# A nanobody against a TLP18.3/Psb32/MOLO-1 family protein

The starting design was a nanobody modelled with its CDR2 along an exposed strand of the target, the Actinoplanes protein annotated as TLP18.3, Psb32 and MOLO-1 founding protein of phosphatase, possibly a single domain of it.

Target sequence: MTVGDVTPLEQPVDSPFSTRQLLRLDEALRVADRVTGLNFSIYLGPLEDPSRESAEKLHAQTRDPRRAVLIAVSPEQRKLEIITGSDARKRISDRDAKLAGLSMAASFGGGDLAGGLMIGIDQLASHAGRA

Starting nanobody: QVQLVESGGGLVQPGGSLRLSCAASGFISRNDMMSWVRQAPGEGFEWVSSIYRKIVIDDGDSAKGRFTTSRDDAKNTLYLQMSNLQPEDTGVYYCATFRVTADGARILSWGQGTQVTVSS

The predicted pose of the binder on its target:
Amino acid sequence: MTVGDVTPLEQPVDSPFSTRQLLRLDEALRVADRVTGLNFSIYLGPLEDPSRESAEKLHAQTRDPRRAVLIAVSPEQRKLEIITGSDARKRISDRDAKLAGLSMAASFGGGDLAGGLMIGIDQLASHAGRA
Amino acid sequence: QVQLVESGGGLVQPGGSLRLSCAASGFISRNDMMSWVRQAPGEGFEWVSSIYRKIVIDDGDSAKGRFTTSRDDAKNTLYLQMSNLQPEDTGVYYCATFRVTADGARILSWGQGTQVTVSS
């Protein structure tokens, strides 16, 4: 180890999640996938205007978009989009997605990004039900 | 254990686009995070983006939403789509893997880097 050397060993400065939070989020996604048969994923980063269309483009790039549920969040822009593919939408209604989104937004406003995401994943998976 | 090879860099005018590729040979564990990191001449390393499992994180401050990171599992390749490039994006772009544990992330491997030069 050298003083002043910028090493990529750990890059927590701009990361919104600790490694423990990453592990917990991954587990939440994996459990949701297993229970529902859907494909849950998270995007954290900037969204272009209009944010819904931006998130839909990201969703289209996921593996098997028809079963995909993308949670796209930009805390700095105060934007949150939940995009469901055509098959996922049959299990999670737009109303259910809005309710989960409101719950997540409340947690984000309180400063709990990872916690809000874990709760939101669980709520969306609960609405989808078992595969 | 995994070897990473970046490609797709080059000389481009301001406003141009490039697509960087990082081909991975060997095994990438589910506990491994793949990242793009860049280094401008005479500067330190700057994180650009990471993919860990089904979590994608793009750095909004440095790239201003102009870069999109993706992965093709079938080709075992990580991509960085760069648009509207500016002179401050000039640098060497590295693909890196990190092992994620509860105690932190540790670098496992770097690629050799690919040079991106934005100049009129």

Residues are numbered sequentially along each chain, without an antibody numbering scheme. All structures and binding outcomes here were computed, and none was measured.

The binder's Lys54, Val56 and Asp58 paired through their backbones with the target's Ile42 and Leu44. CDR3 lay against a target helix at Thr19, Arg20 and Leu23, while framework and CDR3 residues met the N-terminal loop. Each variant was built on the best design so far, called the template, and compared with it.

## The CDR2 and CDR3 loops

The first variant combined Arg53 to Met, Val56 to Pro, Asp59 to Gly and Asp103 to Pro, and predicted affinity was about unchanged. The nanobody nevertheless sat differently, with none of the new residues in lasting contact. Its salt bridges to the target's Asp26 and Arg20 were gone, as was the strand pairing at position 56, where proline has no amide hydrogen to donate. The tie thus compared different poses, and the template stayed.

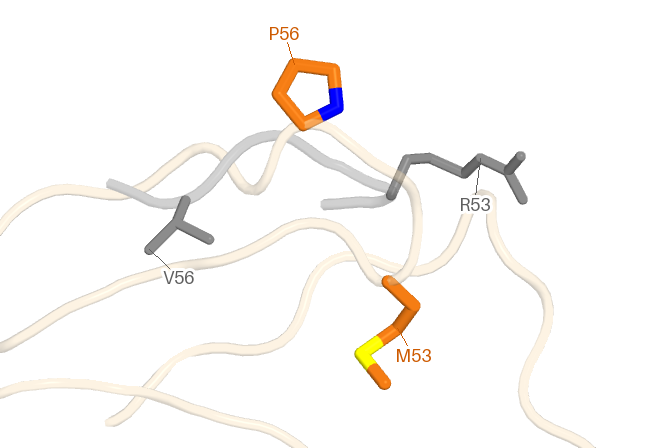
Val56 to Pro and Arg53 to Met, with the old binder overlaid on the new pose and no target residue near enough to draw; close-ups show old side chains gray, new ones orange and target residues blue. In every panel, a dashed line is a polar contact in that particular model; a bond that most other predictions lack is treated as absent in the text.

Val100 to Ile, in CDR3, made little difference to predicted binding. The longer side chain kept the target's Thr19 and Leu23 and also reached Leu22, but the binder's Trp47 and Ile107 lost contacts, perhaps offsetting the gain. The mutation was not kept.

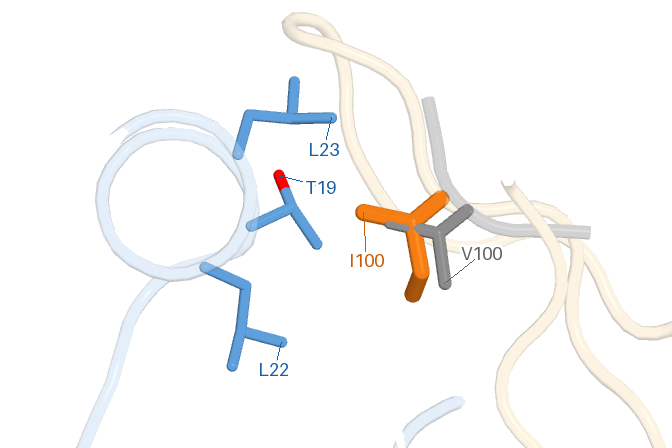
Val100 to Ile beside the target's Thr19, Leu22 and Leu23.

Ile107 to Leu also left predicted affinity much as it was, and was set aside. Isoleucine had rested against the target's Pro8 and Leu9, whereas leucine made no consistent contact, suggesting that this packing contributed little.

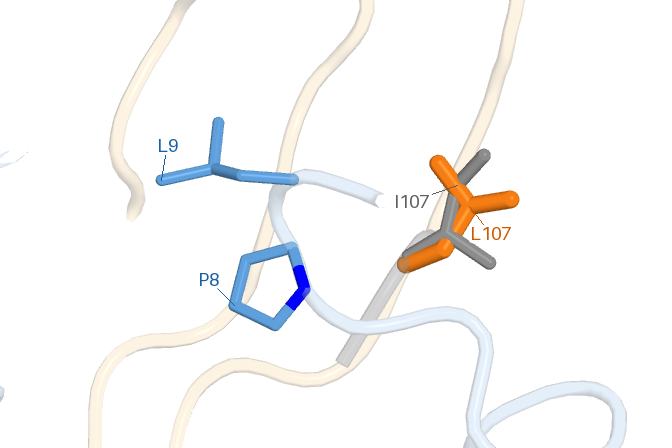
Ile107 to Leu near the target's Pro8 and Leu9.

## The face of the target's helix

Together, Tyr52 to Thr, Ile57 to Trp, Thr101 to Val and Gly104 to Phe were predicted to impair binding severely. No reliable placement emerged, so the new contacts could not be read. In the template, Tyr52 had touched the target's Leu22 and Asp26, Ile57 had nestled among Pro16, Phe17 and Leu44, and the backbones of Thr101 and Gly104 had hydrogen-bonded to Thr19. Crowding by tryptophan or phenylalanine was plausible, but no single cause was isolated.

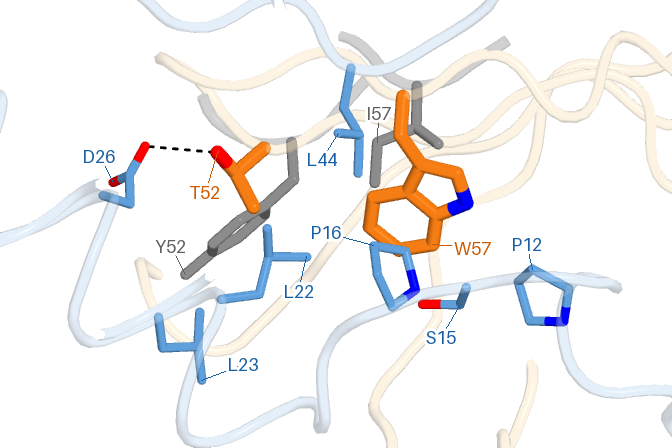
Ile57 to Trp and Tyr52 to Thr, with target residues including Pro16, Leu22, Asp26 and Leu44.

With Tyr52 to Leu alone, predicted affinity was much higher. This CDR2 residue kept its contact with the target's Leu22 and gave up Asp26. Meanwhile the binder's Arg30 and Arg53 came against the target's Arg30, and Trp47 reached the target's Val13. A compact hydrophobic side chain may have matched Leu22 while letting the surrounding surfaces settle closer. This variant became the template.

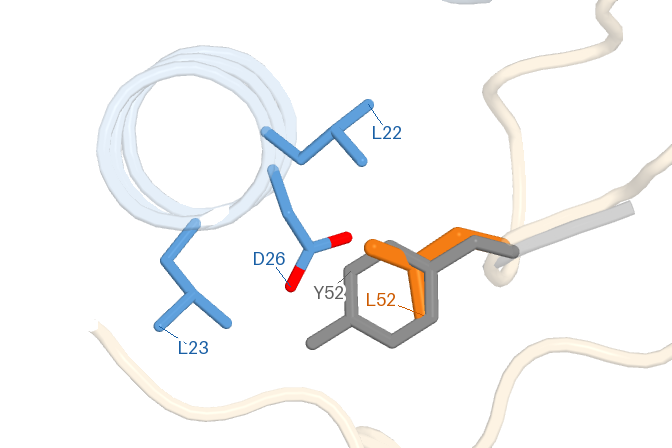
Tyr52 to Leu facing the target's Leu22, Leu23 and Asp26.

## Around the target's N-terminal loop

A CDR3 variant with Phe98 to Tyr, Val100 to Ile, Ala102 to Glu and Ile107 to Leu was predicted to improve binding. Phe98 had only grazed the target's Leu9 and Gln11, whereas tyrosine hydrogen-bonded to the Leu9 backbone and lay against Pro12. Glu102 kept a backbone bond to the target's Thr19, added one to Arg20 and leaned on that residue. Ile100 retained valine's partners, and Leu107 stayed clear of the target. Since those two mutations had been neutral on the earlier template, Tyr98 and Glu102 were the likelier contributors, though neither was tested alone. All four were carried forward.

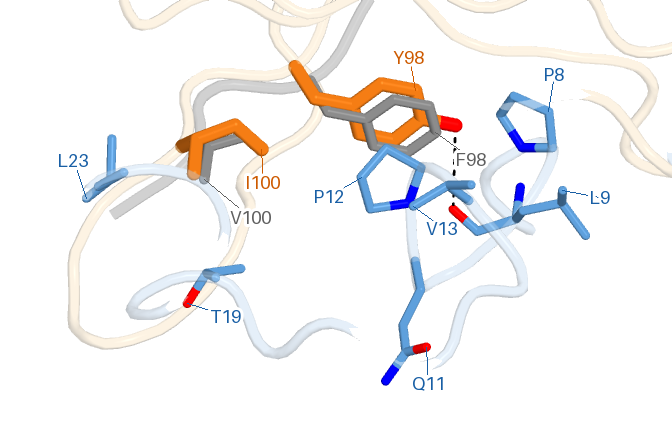
Phe98 to Tyr and Val100 to Ile, with target residues including Leu9, Pro12, Thr19 and Leu23.

Predicted affinity was lower for Ser35 to Arg, Arg53 to Lys, Tyr98 to Arg and Leu107 to Phe. Both new arginines formed salt bridges with the target's Asp14, but Tyr98's hydrogen bond and ring packing disappeared. Lys53 only brushed the target's Asp26, which arginine had held in a salt bridge, and Phe107 skimmed the loop. The binder's Met33, Phe45 and Trp47 also lost loop contacts. New charge pairs, including others formed elsewhere, apparently did not repay the loss of close fit.

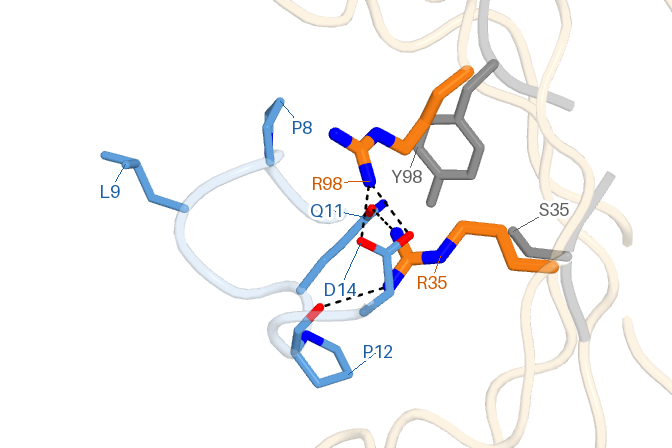
Tyr98 to Arg and Ser35 to Arg along the target's loop, including Leu9, Pro12 and Asp14.

The combination of Ser50 to Asp, Ile57 to Trp, Asp58 to Thr and Ile100 to Tyr was predicted to impair binding greatly. Asp50 lost serine's hydrogen bond to the target's Pro12 backbone and put a negative charge near Asp14. Trp57 traded the target's Val13 and Phe17 for Pro16 and Leu22, Thr58 kept its strand pairing but left Tyr43, and Tyr100 exchanged Leu23 for Leu22. The binder's Trp47 also lost its bond to Pro12. Bulk and charge may have disturbed the loop's seating, but the effects could not be separated.

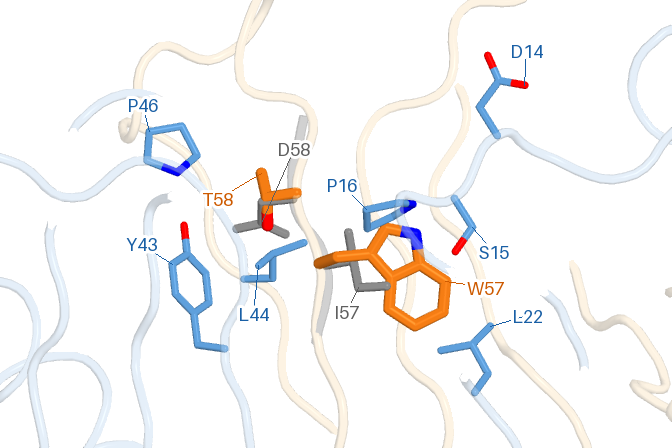
Ile57 to Trp and Asp58 to Thr, with target residues including Pro16, Leu22, Tyr43 and Leu44.

Arg30 to Glu, Ser35 to Thr, Ser50 to His and Tyr98 to Gln gave a far lower predicted affinity. Glu30 turned a like-charge encounter with the target's Arg30 into a salt bridge. However, the pose shifted, and positions 35, 47 and 50 all lost their hydrogen bonds to the target's Pro12 backbone, while Gln98 lost the bond to Leu9. That network probably mattered more than the added charge pair.

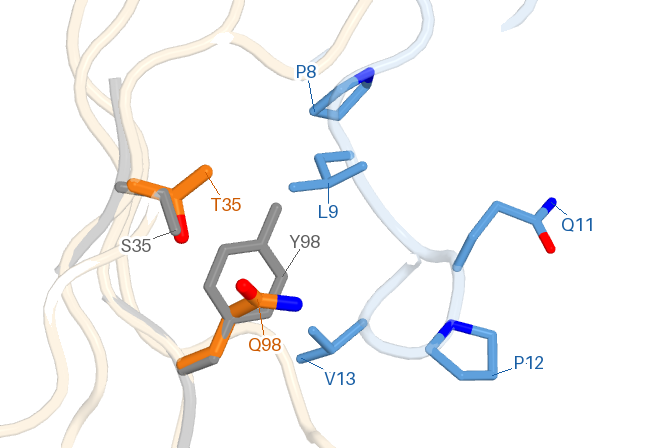
Tyr98 to Gln and Ser35 to Thr near the target's Leu9, Gln11, Pro12 and Val13.

Arg106 to Asp had no appreciable effect on predicted binding and was not adopted. Neither side chain at this CDR3 position engaged the target, which presumably made the charge reversal tolerable.

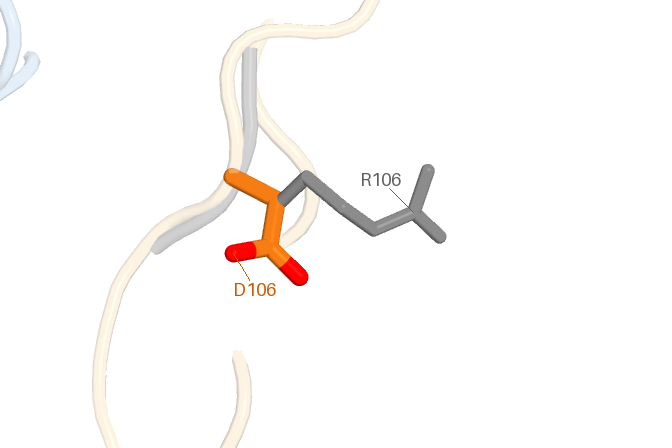
Arg106 to Asp, with no target residue close enough to draw.

## The edge of the target's sheet

Lys54 to Ile was predicted to impair binding drastically, and the complex could no longer be modelled with confidence. The CDR2 lysine had formed a salt bridge with the target's Asp33, hydrogen-bonded to Asn39 and the Phe40 backbone, rested on Ser41 and paired with the Ile42 backbone. Isoleucine is shorter and lacks the charged amino group, so it probably left this polar site unsatisfied.

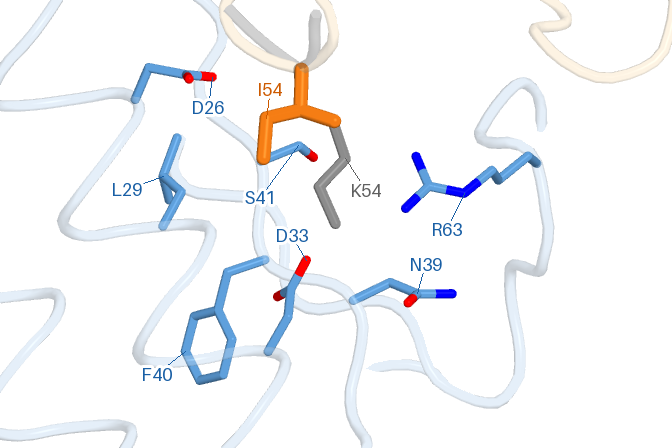
Lys54 to Ile, with target residues including Asp33, Asn39, Phe40 and Ser41.

Asp58 to Thr, this time alone, raised predicted affinity. Threonine gave up the hydrogen bond to the target's Tyr43 but still lay against it, kept the backbone pairing with Leu44 and added contact with Pro46. A neutral, β-branched residue favors strand geometry and may have suited these rings better than a carboxylate. The earlier loss in a variant containing Thr58 therefore probably came from its companions or their combination. This variant became the template.

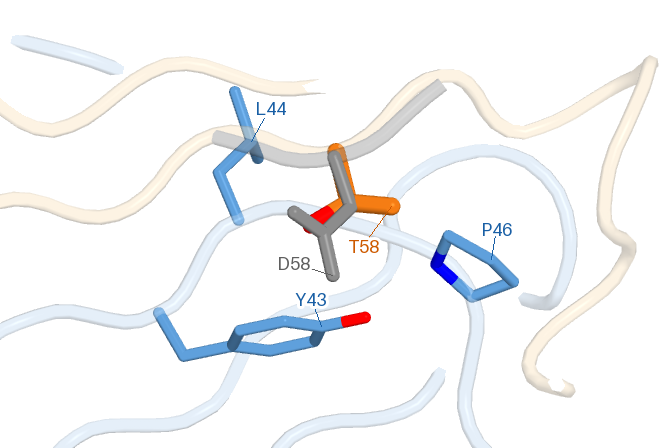
Asp58 to Thr beside the target's Tyr43, Leu44 and Pro46.

## Positions across the three CDRs

Ile28 to Leu, in CDR1, left predicted binding essentially level. Neither isomer made lasting contact with the target, and the template was retained.

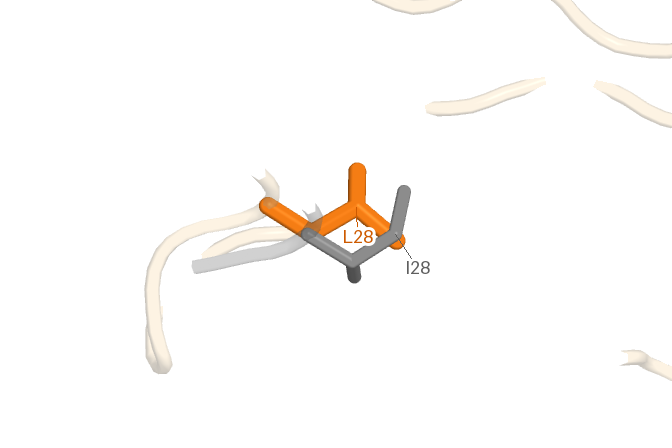
Ile28 to Leu, with no target residue within drawing range.

Nor did Leu108 to Thr move predicted affinity appreciably. This CDR3 position stayed off the target whether hydrophobic or polar, so leucine remained.

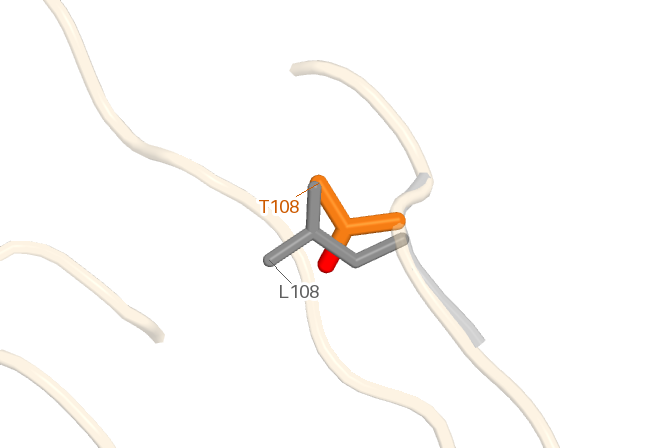
Leu108 to Thr, with no target residue near enough to show.

Ser35 to Ile, Ile55 to Lys, Ile100 to Leu and Glu102 to Gln were jointly predicted to impair binding. The nanobody took another pose, with Ile35 against the target's Ala106 and Gly109 and the other new residues out of contact. Ile55 had fitted among the target's Leu25, Asp26, Leu29 and Ile42, a mostly hydrophobic site likely to disfavor lysine. Isoleucine at 35 also lacked serine's hydroxyl for bonding to the target's Pro12. Either change could have encouraged the move.

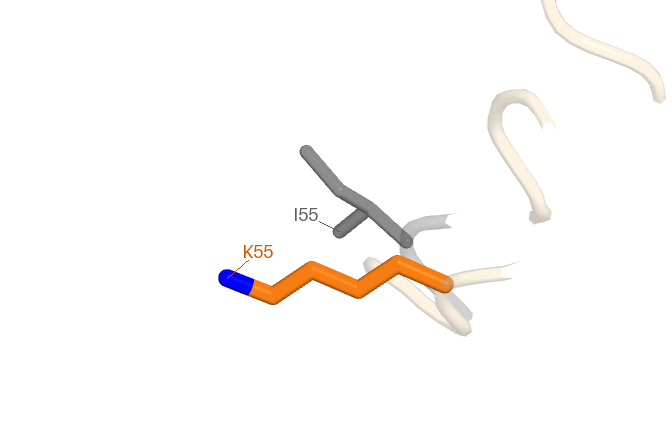
Ile55 to Lys, with the old binder overlaid on the new pose and no target residue close enough to draw.

Predicted affinity also fell with Arg30 to Gln, Val56 to Tyr, Tyr98 to Leu and Thr101 to Val. Gln30 hydrogen-bonded to the target's Arg30, and Tyr56 and Val101 preserved their predecessors' contacts. Leu98 still touched the target's Pro12 but lost Gln11 and the bond to Leu9, while the binder's Met33, Ser35 and Phe45 lost loop contacts too. A looser hold on the loop was again a plausible, though unisolated, cause.

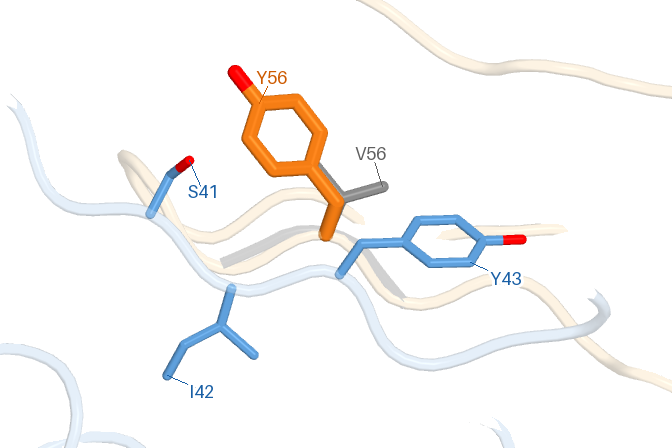
Val56 to Tyr beside the target's Ser41, Ile42 and Tyr43.

Asp32 to Thr, in CDR1, was predicted to leave binding about the same. Neither residue engaged the target, and although the binder's Ile57 picked up the target's Val13, the template stood.

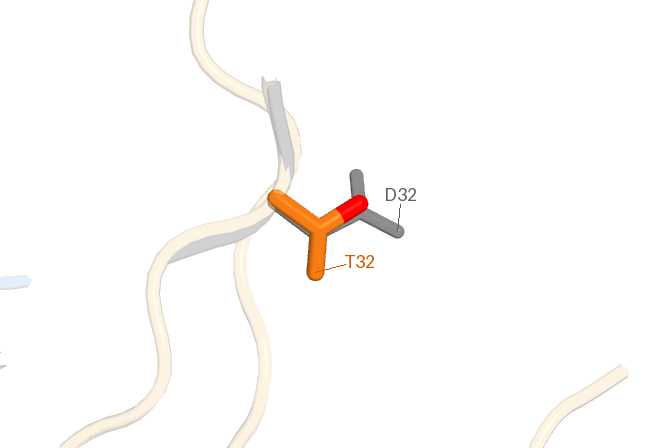
Asp32 to Thr, with no target residue close enough to appear.

## What the target wants from a binder

The best design was the Thr58 template, which also carried Leu52, Tyr98, Ile100, Glu102 and Leu107. Its interface was modelled with confidence, and its predicted affinity was far higher than the starting design's.

Final nanobody: QVQLVESGGGLVQPGGSLRLSCAASGFISRNDMMSWVRQAPGEGFEWVSSILRKIVITDGDSAKGRFTTSRDDAKNTLYLQMSNLQPEDTGVYYCATYRITEDGARLLSWGQGTQVTVSS

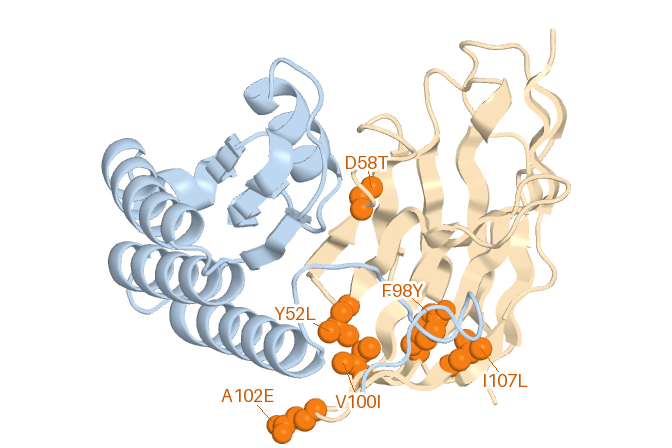
The final complex, with the target pale blue, the binder pale orange and side chains that differ from the start as orange spheres.

The predictions favored a CDR2 that extended the target's sheet. Binder position 54 called for lysine's long, positive reach toward the target's Asp33, position 58 for threonine beside Tyr43 and Pro46, and position 52 for leucine against Leu22. Isoleucines at 55 and 57 filled the neighboring hydrophobic sites.

Along the target's N-terminal loop, the favored designs used the binder's Ser35, Trp47 and Ser50 to hydrogen-bond to the Pro12 backbone, and Tyr98 to reach that of Leu9. CDR3 met the target's helix with valine or isoleucine at 100, backbone bonds to Thr19 and Arg20, and a salt bridge from Asp103. Binder positions 28, 32 and 106 to 108 tolerated the changes tried.

The clearest single change to avoid was a hydrophobic replacement for Lys54. With less certainty, since they came in combinations, the predictions also disfavored tryptophan at 57, lysine at 55, replacing the small serines or Tyr98, and gaining salt bridges at the expense of the loop's hydrogen bonds.